# Designing a nanobody against an ArsR family regulator

The target was an ArsR family transcriptional regulator from the Terrabacteria group, and the sequence used may represent one domain of the protein.

Target sequence: MTNFKCSLDILNECIPVFEMLKDRQRQQILVHLTEKGPLTVNEIVELSDLSRPAISHHLKLLLQSDLVTFNKIGTQRIYRAVLQPSILKLQELVDSLQRDL

The site took in two helical stretches of the target, one bearing Leu30, Val31, Thr34 and Glu35, the other Leu83, Gln84, Pro85, Ile87, Leu88 and Gln91. It also included strand residues Arg80 and Ala81 and loop residues Gly37, Pro38 and Val82.

The binder was a nanobody (VHH), numbered sequentially along its chain rather than by an antibody scheme.

Starting design: EVQLVESGGGLVQPGGSLRLSCAASGYIDVIAEIGWYRQAPGKGREFVAAIILTRPTEYADSVKGRFTISRDNSKNTVYLQMNSLRAEDTAVYYCAARLILFRELAYWGQGTQVTVSS

The two are predicted to dock like this:
């Protein structure tokens, strides 16, 4: 009896999260940031088999999707994972689907 | 890195109450679960209560109805209100946190002693 968004609307809001998480390298970046973060780009590169440009590309995508953020210290960006809002959105999707079943 | 600092322990008579606090600082953005564990002399650590990001709060059966866990997000602090204390509740109480994406508890506080004695 509430004016909730339908499950399809919530799914569409989750699409950016799924697009980011489908990639194995972005998964690994998020794991490193969660476990060992916050980290500079160089530190992420040291933990990875990827080149710096590849890591920077993945970080840009994650940043655009609000799954990471950074602070500057001097000239360096220090990244951290921002996962709680996305997890809560995914939980909202699960809750909505369960209600609509 | 996450830092957890407990406070509020002490000596209390049976039937009494205490409120424990756990102040979290540092990289708290990645905490999925934060809660309380206790260790009585000569025993292992046992679960007491937890606040979990996506699930209802959980309590050990031995404390249900007597203990309440709560959270003040403005202070990044988790509380354990302990009522109707018994001698069996005597232990060092630890705050602990689990990170998002990980199953095991990653960070522990130093502990605060709770003693229930006449």
């Amino acid at each position: 009896m509430t004016n909730f968004k339908c499950s399809l609307d919530i799914l569409n809001e989750c699409i950016p999260v799924f697009e980011m998480l489908k990639d194995r390298q972005r998964q690994q970046i998020l794991v490193h940031l969660t476990e060992k973060g916050p980290l500079t780009v160089n530190e992420i590169v040291e933990l990875s088999d990827l080149s710096r440009p590849a890591i920077s590309h993945h970080l840009k995508l994650l940043l655009q999707s609000d799954l990471v953020t950074f602070n500057k210290i001097g000239t360096q960006r220090i990244y951290r994972a921002v996962l709680q809002p996305s997890i809560l959105k995914l939980q909202e999707l699960v809750d909505s689907l369960q209600r609509d079943l | 890195e996450v830092q957890l600092v407990e406070s509020g322990g002490g000596l209390v008579q049976p039937g009494g109450s205490l409120r424990l606090s756990c102040a979290a600082s540092g990289y708290i953005d990645v905490i999925a679960e934060i809660g309380w564990y206790r260790q009585a002399p000569g025993k292992g650590r046992e679960f007491v209560a937890a606040i979990i990001l996506t699930r209802p709060t959980e309590y050990a059966d031995s404390v249900k109805g007597r203990f309440t866990i709560s959270r003040d997000n403005s202070k990044n602090t988790v509380y354990l209100q302990m009522n109707s204390l018994r001698a069996e509740d005597t232990a060092v109480y630890y705050c602990a946190a689990r990170l998002i994406l990980f199953r095991e508890l990653a960070y522990w506080g130093q502990g605060t002693q709770v003693t229930v004695s006449s």

All structures and outcomes here came from computation, with nothing measured by experiment. Each candidate carried substitutions in the binder and was compared with the baseline, meaning the best design up to that point.

## 1. D29Y and L53I

D29Y in CDR1 and L53I in CDR2 greatly reduced predicted binding. In the starting design, the binder's Asp29 formed a salt bridge with target Arg80, while Leu53 lay against target Gln84, Ile87 and Leu88. Tyrosine removed the charge and added bulk, and isoleucine moved a branch closer to the backbone. The candidate had no reliable pose, so neither explanation could be checked.

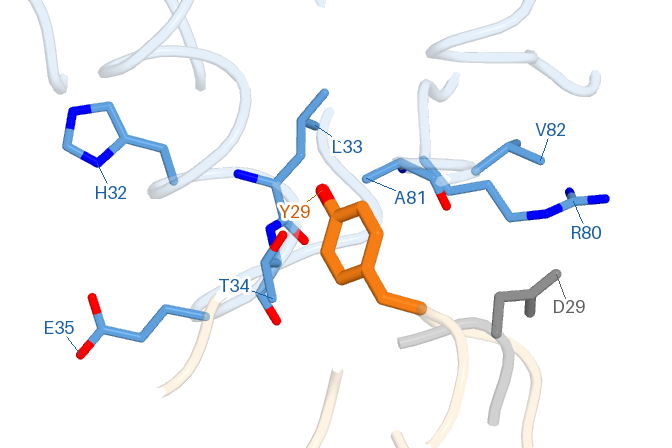
D29Y overlaid on the earlier pose near target Thr34, Arg80 and Val82, with the old side chain gray, the new one orange and target residues blue. The close-ups each come from a single predicted structure, whose polar contacts are dashed; the discussion ignores those that don't recur across predictions.

## 2. L101Y and F102L

With L101Y and F102L in CDR3, the nanobody was far less likely to bind, by the model, and could not be placed with confidence. Leu101 had touched target Val31 and Leu83, and Phe102 had covered target Thr34 and Glu35. A hydroxyl may have suited the first, nonpolar patch poorly, or leucine may have been too small for the second.

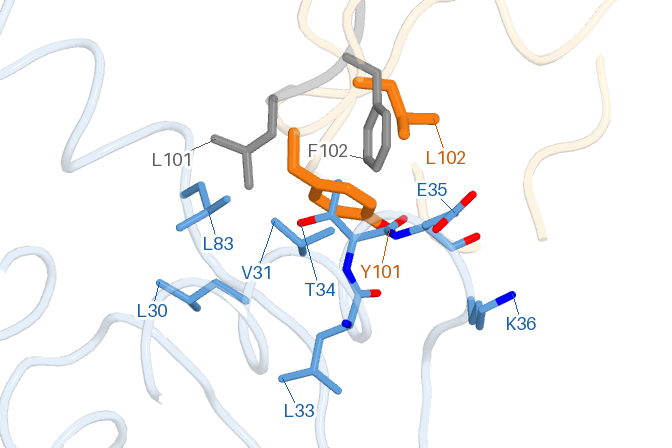
L101Y and F102L overlaid on the earlier pose, by target Val31, Thr34, Glu35 and Leu83.

## 3. V30G and L99T

Combining V30G in CDR1 with L99T in CDR3 was expected to hurt badly. Both original side chains rested on target Thr34. Glycine and threonine offered less nonpolar surface, and glycine could also have loosened its loop, though no dependable pose emerged to show this.

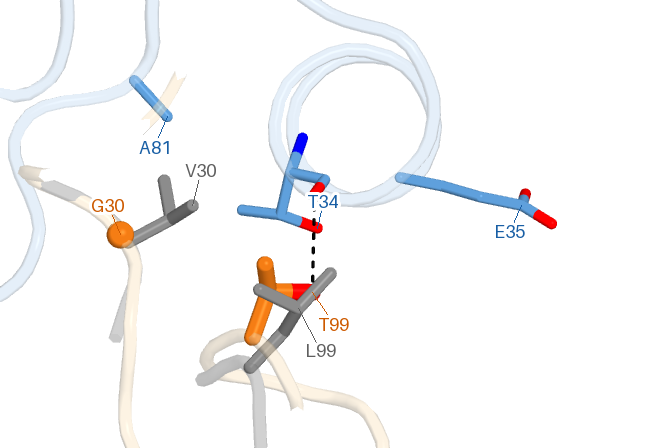
L99T and V30G beside target Thr34, Glu35 and Ala81.

## 4. T54L and T57P

The CDR2 substitutions T54L and T57P left predicted binding essentially unchanged, and neither was kept. Leu54 retained threonine's contact with target Gln91 and also reached target Leu88. However, the binder's Leu53 let go of Leu88, and its Ile100 lost target Gln84, so gains and losses may have cancelled. Position 57 made no lasting contact with either side chain.

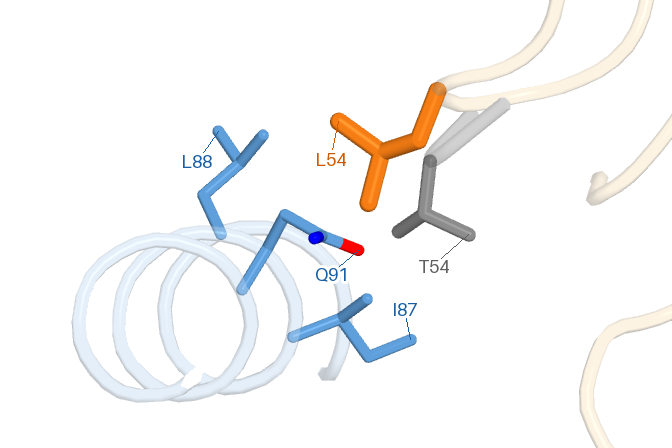
T54L near target Ile87, Leu88 and Gln91.

## 5. Y27V and L101F

Y27V in CDR1 and L101F in CDR3 improved predicted binding, and both entered the baseline. Val27 gave up tyrosine's hydrogen bonds to the backbone of target Leu33 and Ala81, along with its packing on Leu33 and Thr34, but stayed against Gly37, Pro38 and Arg80. Phe101 kept target Val31 and Leu83 and added Leu30 and Thr34.

The binder's Asp29 also settled against target Val82, trading its earlier bond to Gln84 for backbone-to-backbone hydrogen bonds with Leu83 and Gln84. The smaller valine may have let CDR1 reseat while phenylalanine filled the nonpolar patch, but their contributions were not separated.

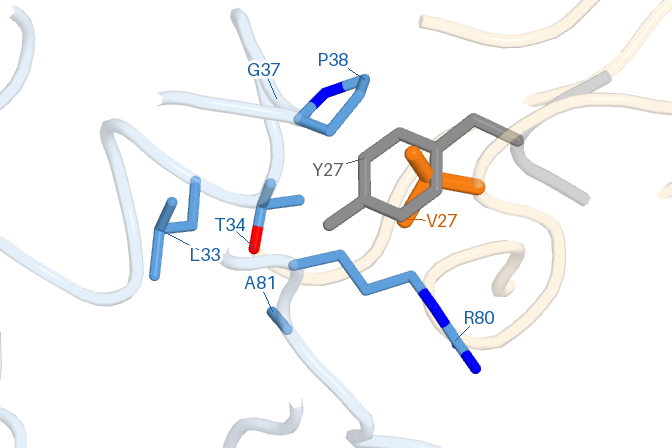
Y27V among target Leu33, Thr34, Gly37, Pro38, Arg80 and Ala81.

## 6. D29Q and F102K

Predicted affinity was much lower with D29Q and F102K, and the pose became uncertain. Glutamine could not reproduce Asp29's salt bridge to target Arg80. Lysine might have paired with target Glu35, but it replaced a ring that now lay across Val31, Thr34 and Glu35. Any charge attraction apparently failed to offset the losses.

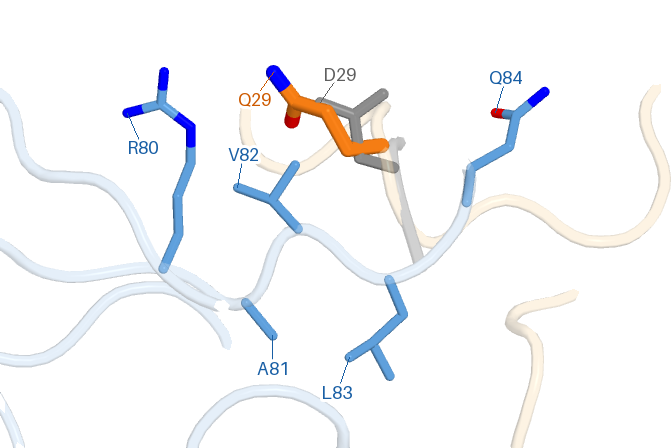
D29Q alongside target residues Arg80 to Gln84.

## 7. I28M and D29E

The CDR1 pair I28M and D29E scored below the baseline. Ile28 had only grazed target Gln84, whereas Met28 hydrogen-bonded to it through its backbone, and Glu29 preserved aspartate's salt bridge, packing and backbone bonds. The losses lay elsewhere: the binder's Val27 left target Pro38 and Arg80, and its Glu1 lost a backbone bond with target Gly37. The longer side chains may have shifted the loop.

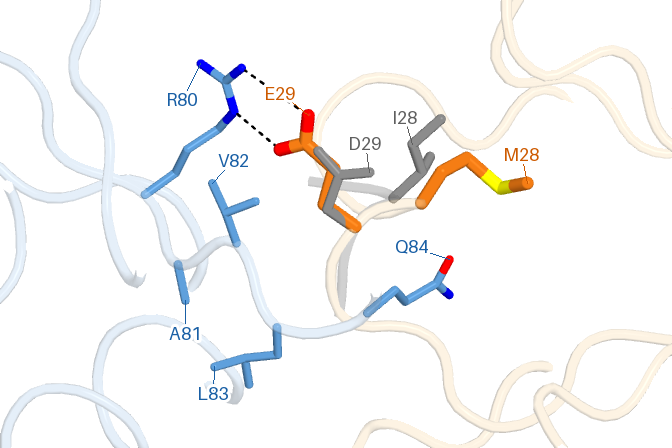
D29E and I28M next to target Arg80, Val82, Leu83 and Gln84.

## 8. F101W and F102L

F101W together with F102L cut predicted binding sharply and gave no trustworthy pose. Tryptophan may have crowded the space Phe101 occupied among target Leu30, Val31, Thr34 and Leu83. F102L had also been present in candidate 2, so losing that ring was an equally plausible cause.

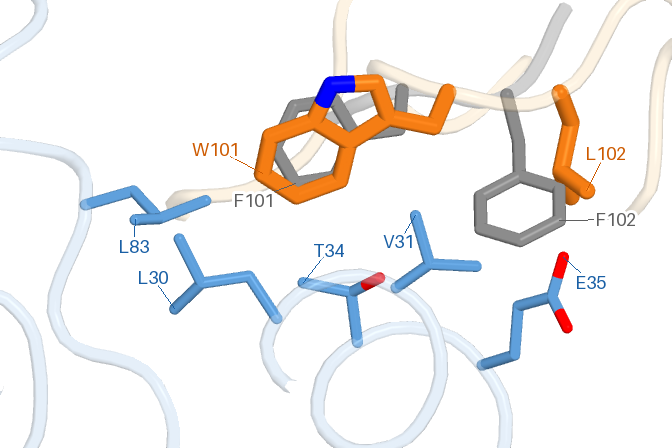
F101W and F102L facing target Leu30, Val31, Thr34, Glu35 and Leu83.

## 9. F101L and F102V

F101L and F102V were expected to hurt binding. Leu101 still met target Leu30, Val31 and Leu83 but no longer reached Thr34. Val102 held on to target Glu35 while losing Val31 and Thr34. The smaller side chains thus covered less of this helix, which suggested that the rings were useful for their reach.

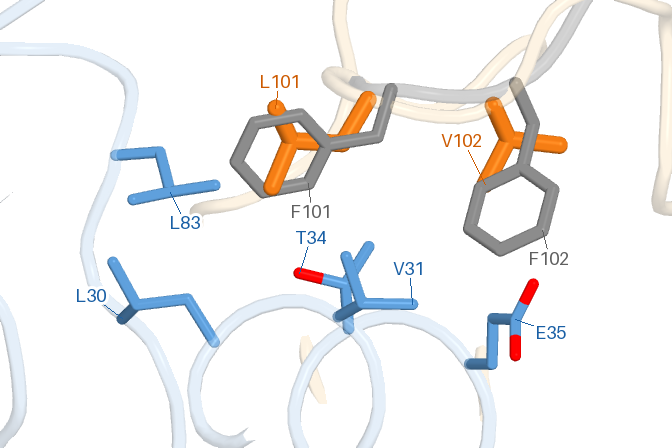
F101L and F102V opposite target Leu30, Val31, Thr34, Glu35 and Leu83.

## 10. D29E and L53P

A candidate carrying D29E and L53P scored far below the baseline, with no convincing placement on the target. Glu29 had kept aspartate's contacts in candidate 7, which cast some suspicion on L53P. Proline would have constrained CDR2 and shortened a side chain that rested on target Gln84, Ile87 and Leu88.

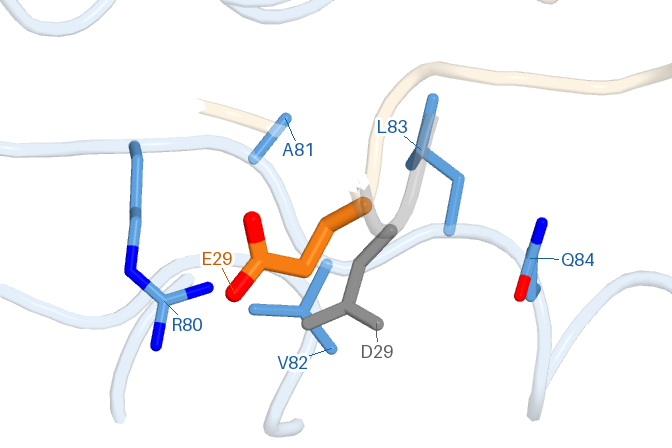
D29E overlaid on the earlier pose, beside target residues Arg80 to Gln84.

## 11. F101L and Y107L

By the model, F101L and Y107L in CDR3 made binding much less likely. No clear pose was found, although Leu101 had supported one in the starting design and candidate 9. The further change here removed Tyr107's hydrogen bond to the backbone of target Glu35. Leucine's side chain cannot make such a bond, and this may have compounded the loss of the Phe101 ring.

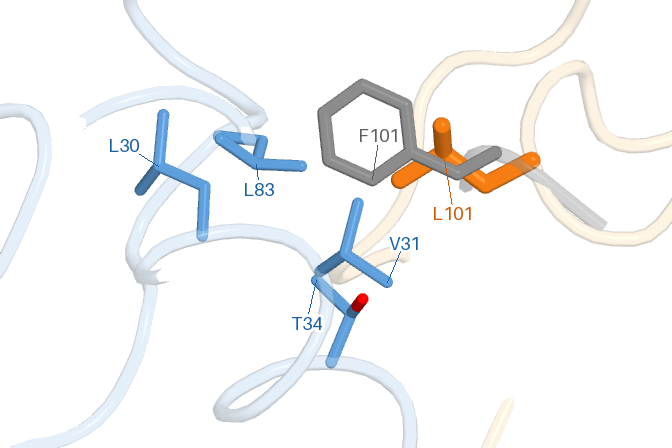
F101L near target Leu30, Val31, Thr34 and Leu83.

## 12. V27L and I28L

Predicted binding fell steeply with V27L and I28L, and the binder's position was left unresolved. Val27 had sat against target Gly37, Pro38 and Arg80, while Ile28 only brushed Gln84. Both substitutions removed branching next to the backbone, which might have altered the shape of CDR1. The contacts alone did not explain so large an effect.

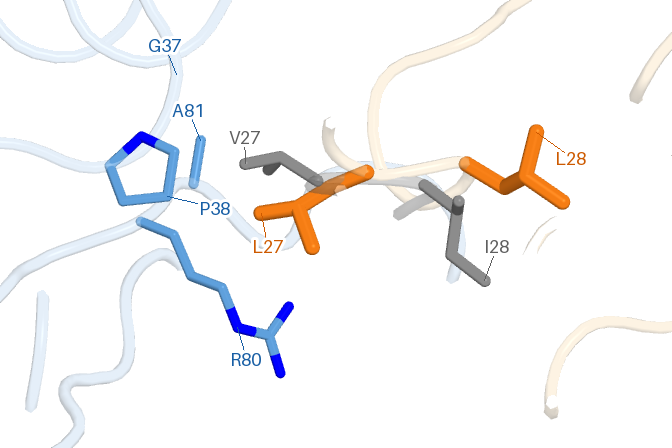
V27L and I28L by target Gly37, Pro38, Arg80 and Ala81.

## 13. I31L and L99T

I31L in CDR1, paired with L99T, gave a far lower predicted affinity and no reliable pose. The binder's Ile31 bonded to target Gln84 through its backbone, which leucine could in principle also do. Leu99 packed against target Thr34, and L99T had accompanied a similar drop in candidate 3. That pattern pointed to a need for leucine's nonpolar bulk, without isolating it.

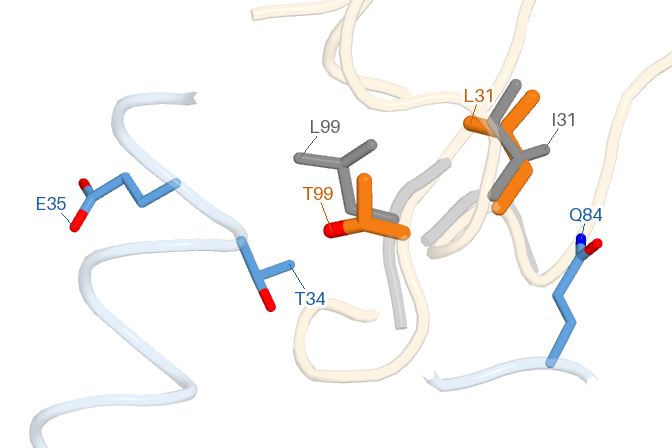
L99T and I31L with target Thr34, Glu35 and Gln84.

## 14. I52P and T54L

I52P and T54L in CDR2 reduced predicted binding. Position 52 had no persistent target contact before or after. Leu54 kept target Gln91 and added Ile87, but the binder's Ile100 lost target Gln84, as in candidate 4. Since that candidate had matched its baseline with T54L present, proline's effect on the loop was a possible cause here.

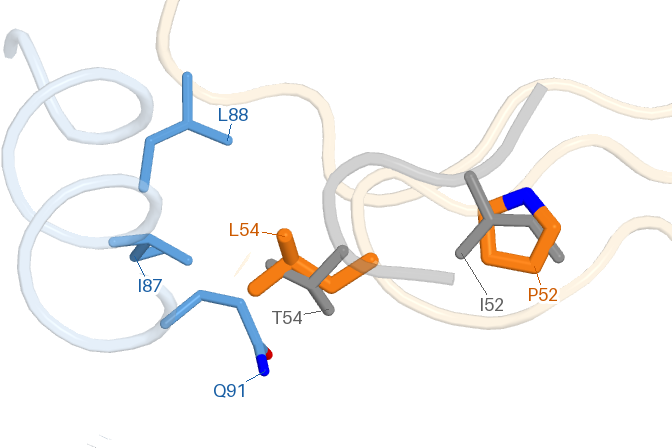
T54L and I52P near target Ile87, Leu88 and Gln91.

## 15. V27A and I31V

With V27A and I31V, the nanobody was less likely to bind, according to the model. Ala27 only skimmed target Gly37 and lost valine's contacts with Pro38 and Arg80, suggesting that it was too short. Val31 kept the binder's backbone bond to target Gln84, although Ile100 lost its contact with that residue.

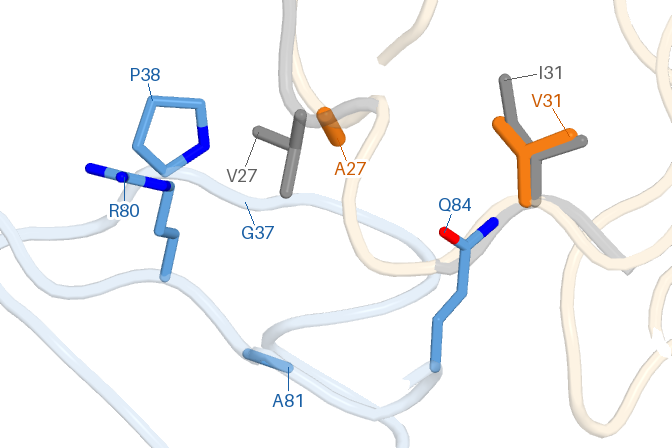
V27A and I31V beside target Gly37, Pro38, Arg80 and Gln84.

## 16. T57P and Y107R

Predicted affinity was higher with T57P and Y107R, and both were carried into the baseline. Arg107 hydrogen-bonded to the backbone of target Glu35, as tyrosine had, and its positive charge may have suited that acidic neighbour. Pro57 made no steady contact but could have stiffened CDR2. The binder's Ile28 also gained a backbone bond to target Gln84. T57P had brought no net gain alongside T54L in candidate 4, but neither substitution here was tested alone.

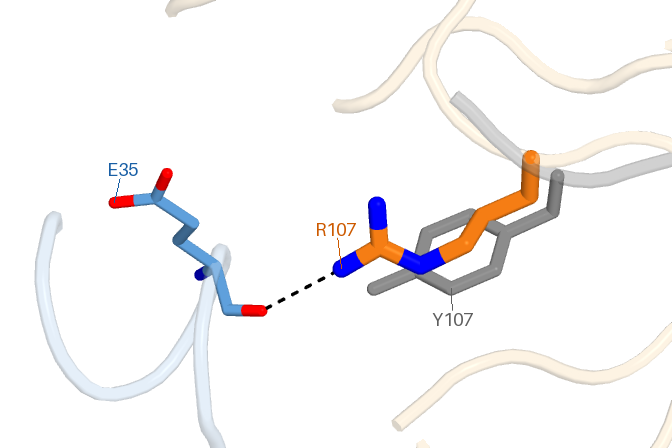
Y107R next to target Glu35.

## 17. D29H and I100H

D29H in CDR1 and I100H in CDR3 were expected to hurt severely, and no credible pose remained. In this baseline, Asp29 lay against target Val82 and made backbone bonds with Leu83 and Gln84, but no longer showed the Arg80 salt bridge. Ile100 rested on target Leu83, Gln84 and Ile87. Histidine may have been too bulky at position 29 or too polar at 100.

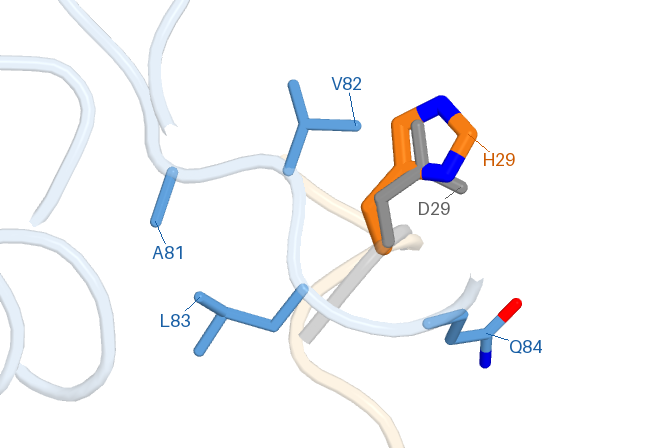
D29H overlaid on the earlier pose, by target residues Ala81 to Gln84.

## 18. D29S and I100F

The candidate with D29S and I100F scored above the baseline and replaced it. Ser29 kept aspartate's contacts and added hydrogen bonds from its side chain to the backbone of target Leu83 and Gln84. A small hydroxyl group seemed to suit this spot, where a negative charge was evidently not required.

Phe100 met the same target residues as isoleucine (Leu83, Gln84 and Ile87), perhaps covering them more fully, while the binder's Val27 lost target Pro38. The gain could not be assigned to either substitution alone.

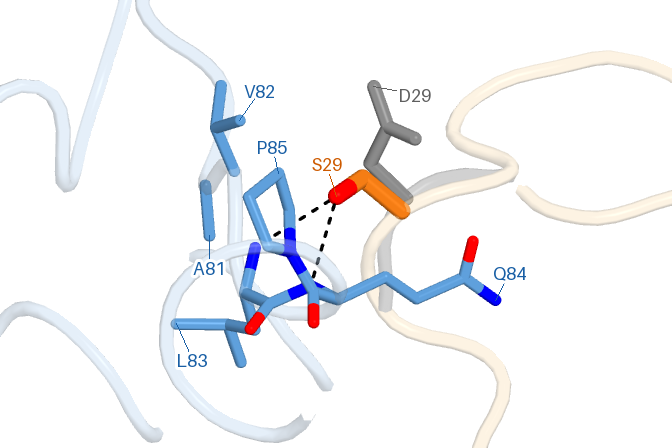
D29S against target residues Ala81 to Pro85.

## 19. S29M and I31H

S29M and I31H lowered predicted binding drastically, leaving the pose in doubt. Methionine lacked the hydroxyl with which Ser29 bonded to the backbone of target Leu83 and Gln84. Histidine also put a polar ring at binder position 31, whose backbone had bonded to Gln84. Either could have unseated CDR1.

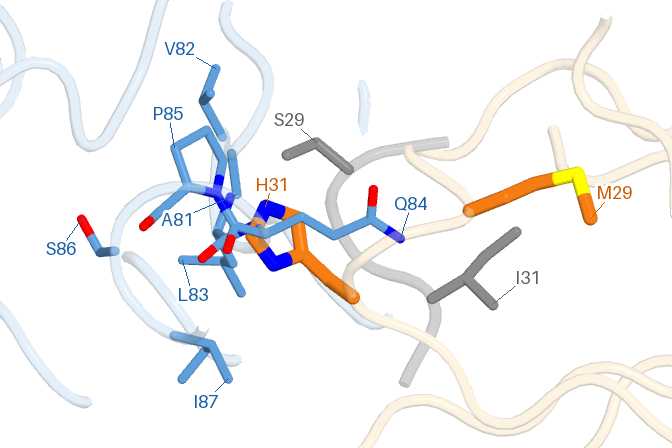
S29M and I31H overlaid on the earlier pose, near target residues Ala81 to Ile87.

## The final design

Candidate 18 was the best overall, carrying Y27V, D29S, T57P, I100F, L101F and Y107R. It had a confidently modelled interface and was predicted to bind far better than the starting design.

Final sequence: EVQLVESGGGLVQPGGSLRLSCAASGVISVIAEIGWYRQAPGKGREFVAAIILTRPPEYADSVKGRFTISRDNSKNTVYLQMNSLRAEDTAVYYCAARLFFFRELARWGQGTQVTVSS

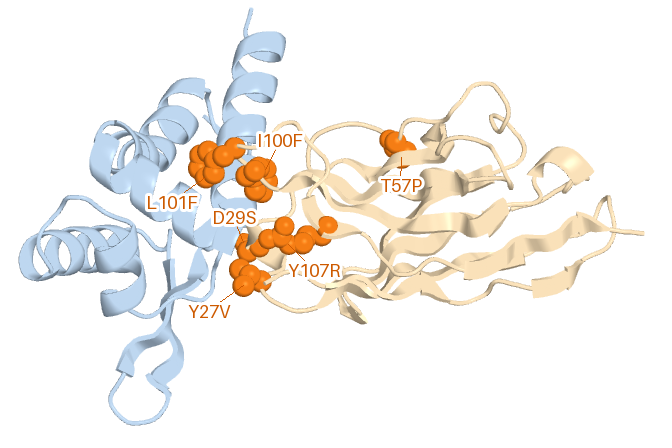
The whole final complex, with the target pale blue, the binder pale orange and side chains that differ from the start as orange spheres.

## What the target wanted from a binder

The predictions favored a CDR1 fitted closely to target Arg80 through Gln84. Binder residues 28, 29 and 31 made backbone hydrogen bonds there, with a small, hydrogen-bonding serine preferred at 29. Valine suited position 27 against target Arg80, and the binder's Val30 packed on target Thr34, Ala81 and Leu83.

In CDR3, they favored phenylalanines at 100, 101 and 102, spanning the target surface from Leu83 and Ile87 to Leu30, Val31, Thr34 and Glu35. Leu99 added nonpolar contact with Thr34, and a side-chain hydrogen-bond donor at 107, arginine in the best design, engaged the Glu35 backbone. In CDR2, Leu53 covered target Gln84, Ile87 and Leu88, while Thr54 met Gln91.

The predictions argued against side chains larger than aspartate at 29, smaller or more polar replacements for the nonpolar residues at 30 and 99 to 102, proline at 52 or 53, and leucine at 107. Even conservative swaps in CDR1 fared poorly. Because substitutions were always made in pairs, these single-position preferences remained inferences.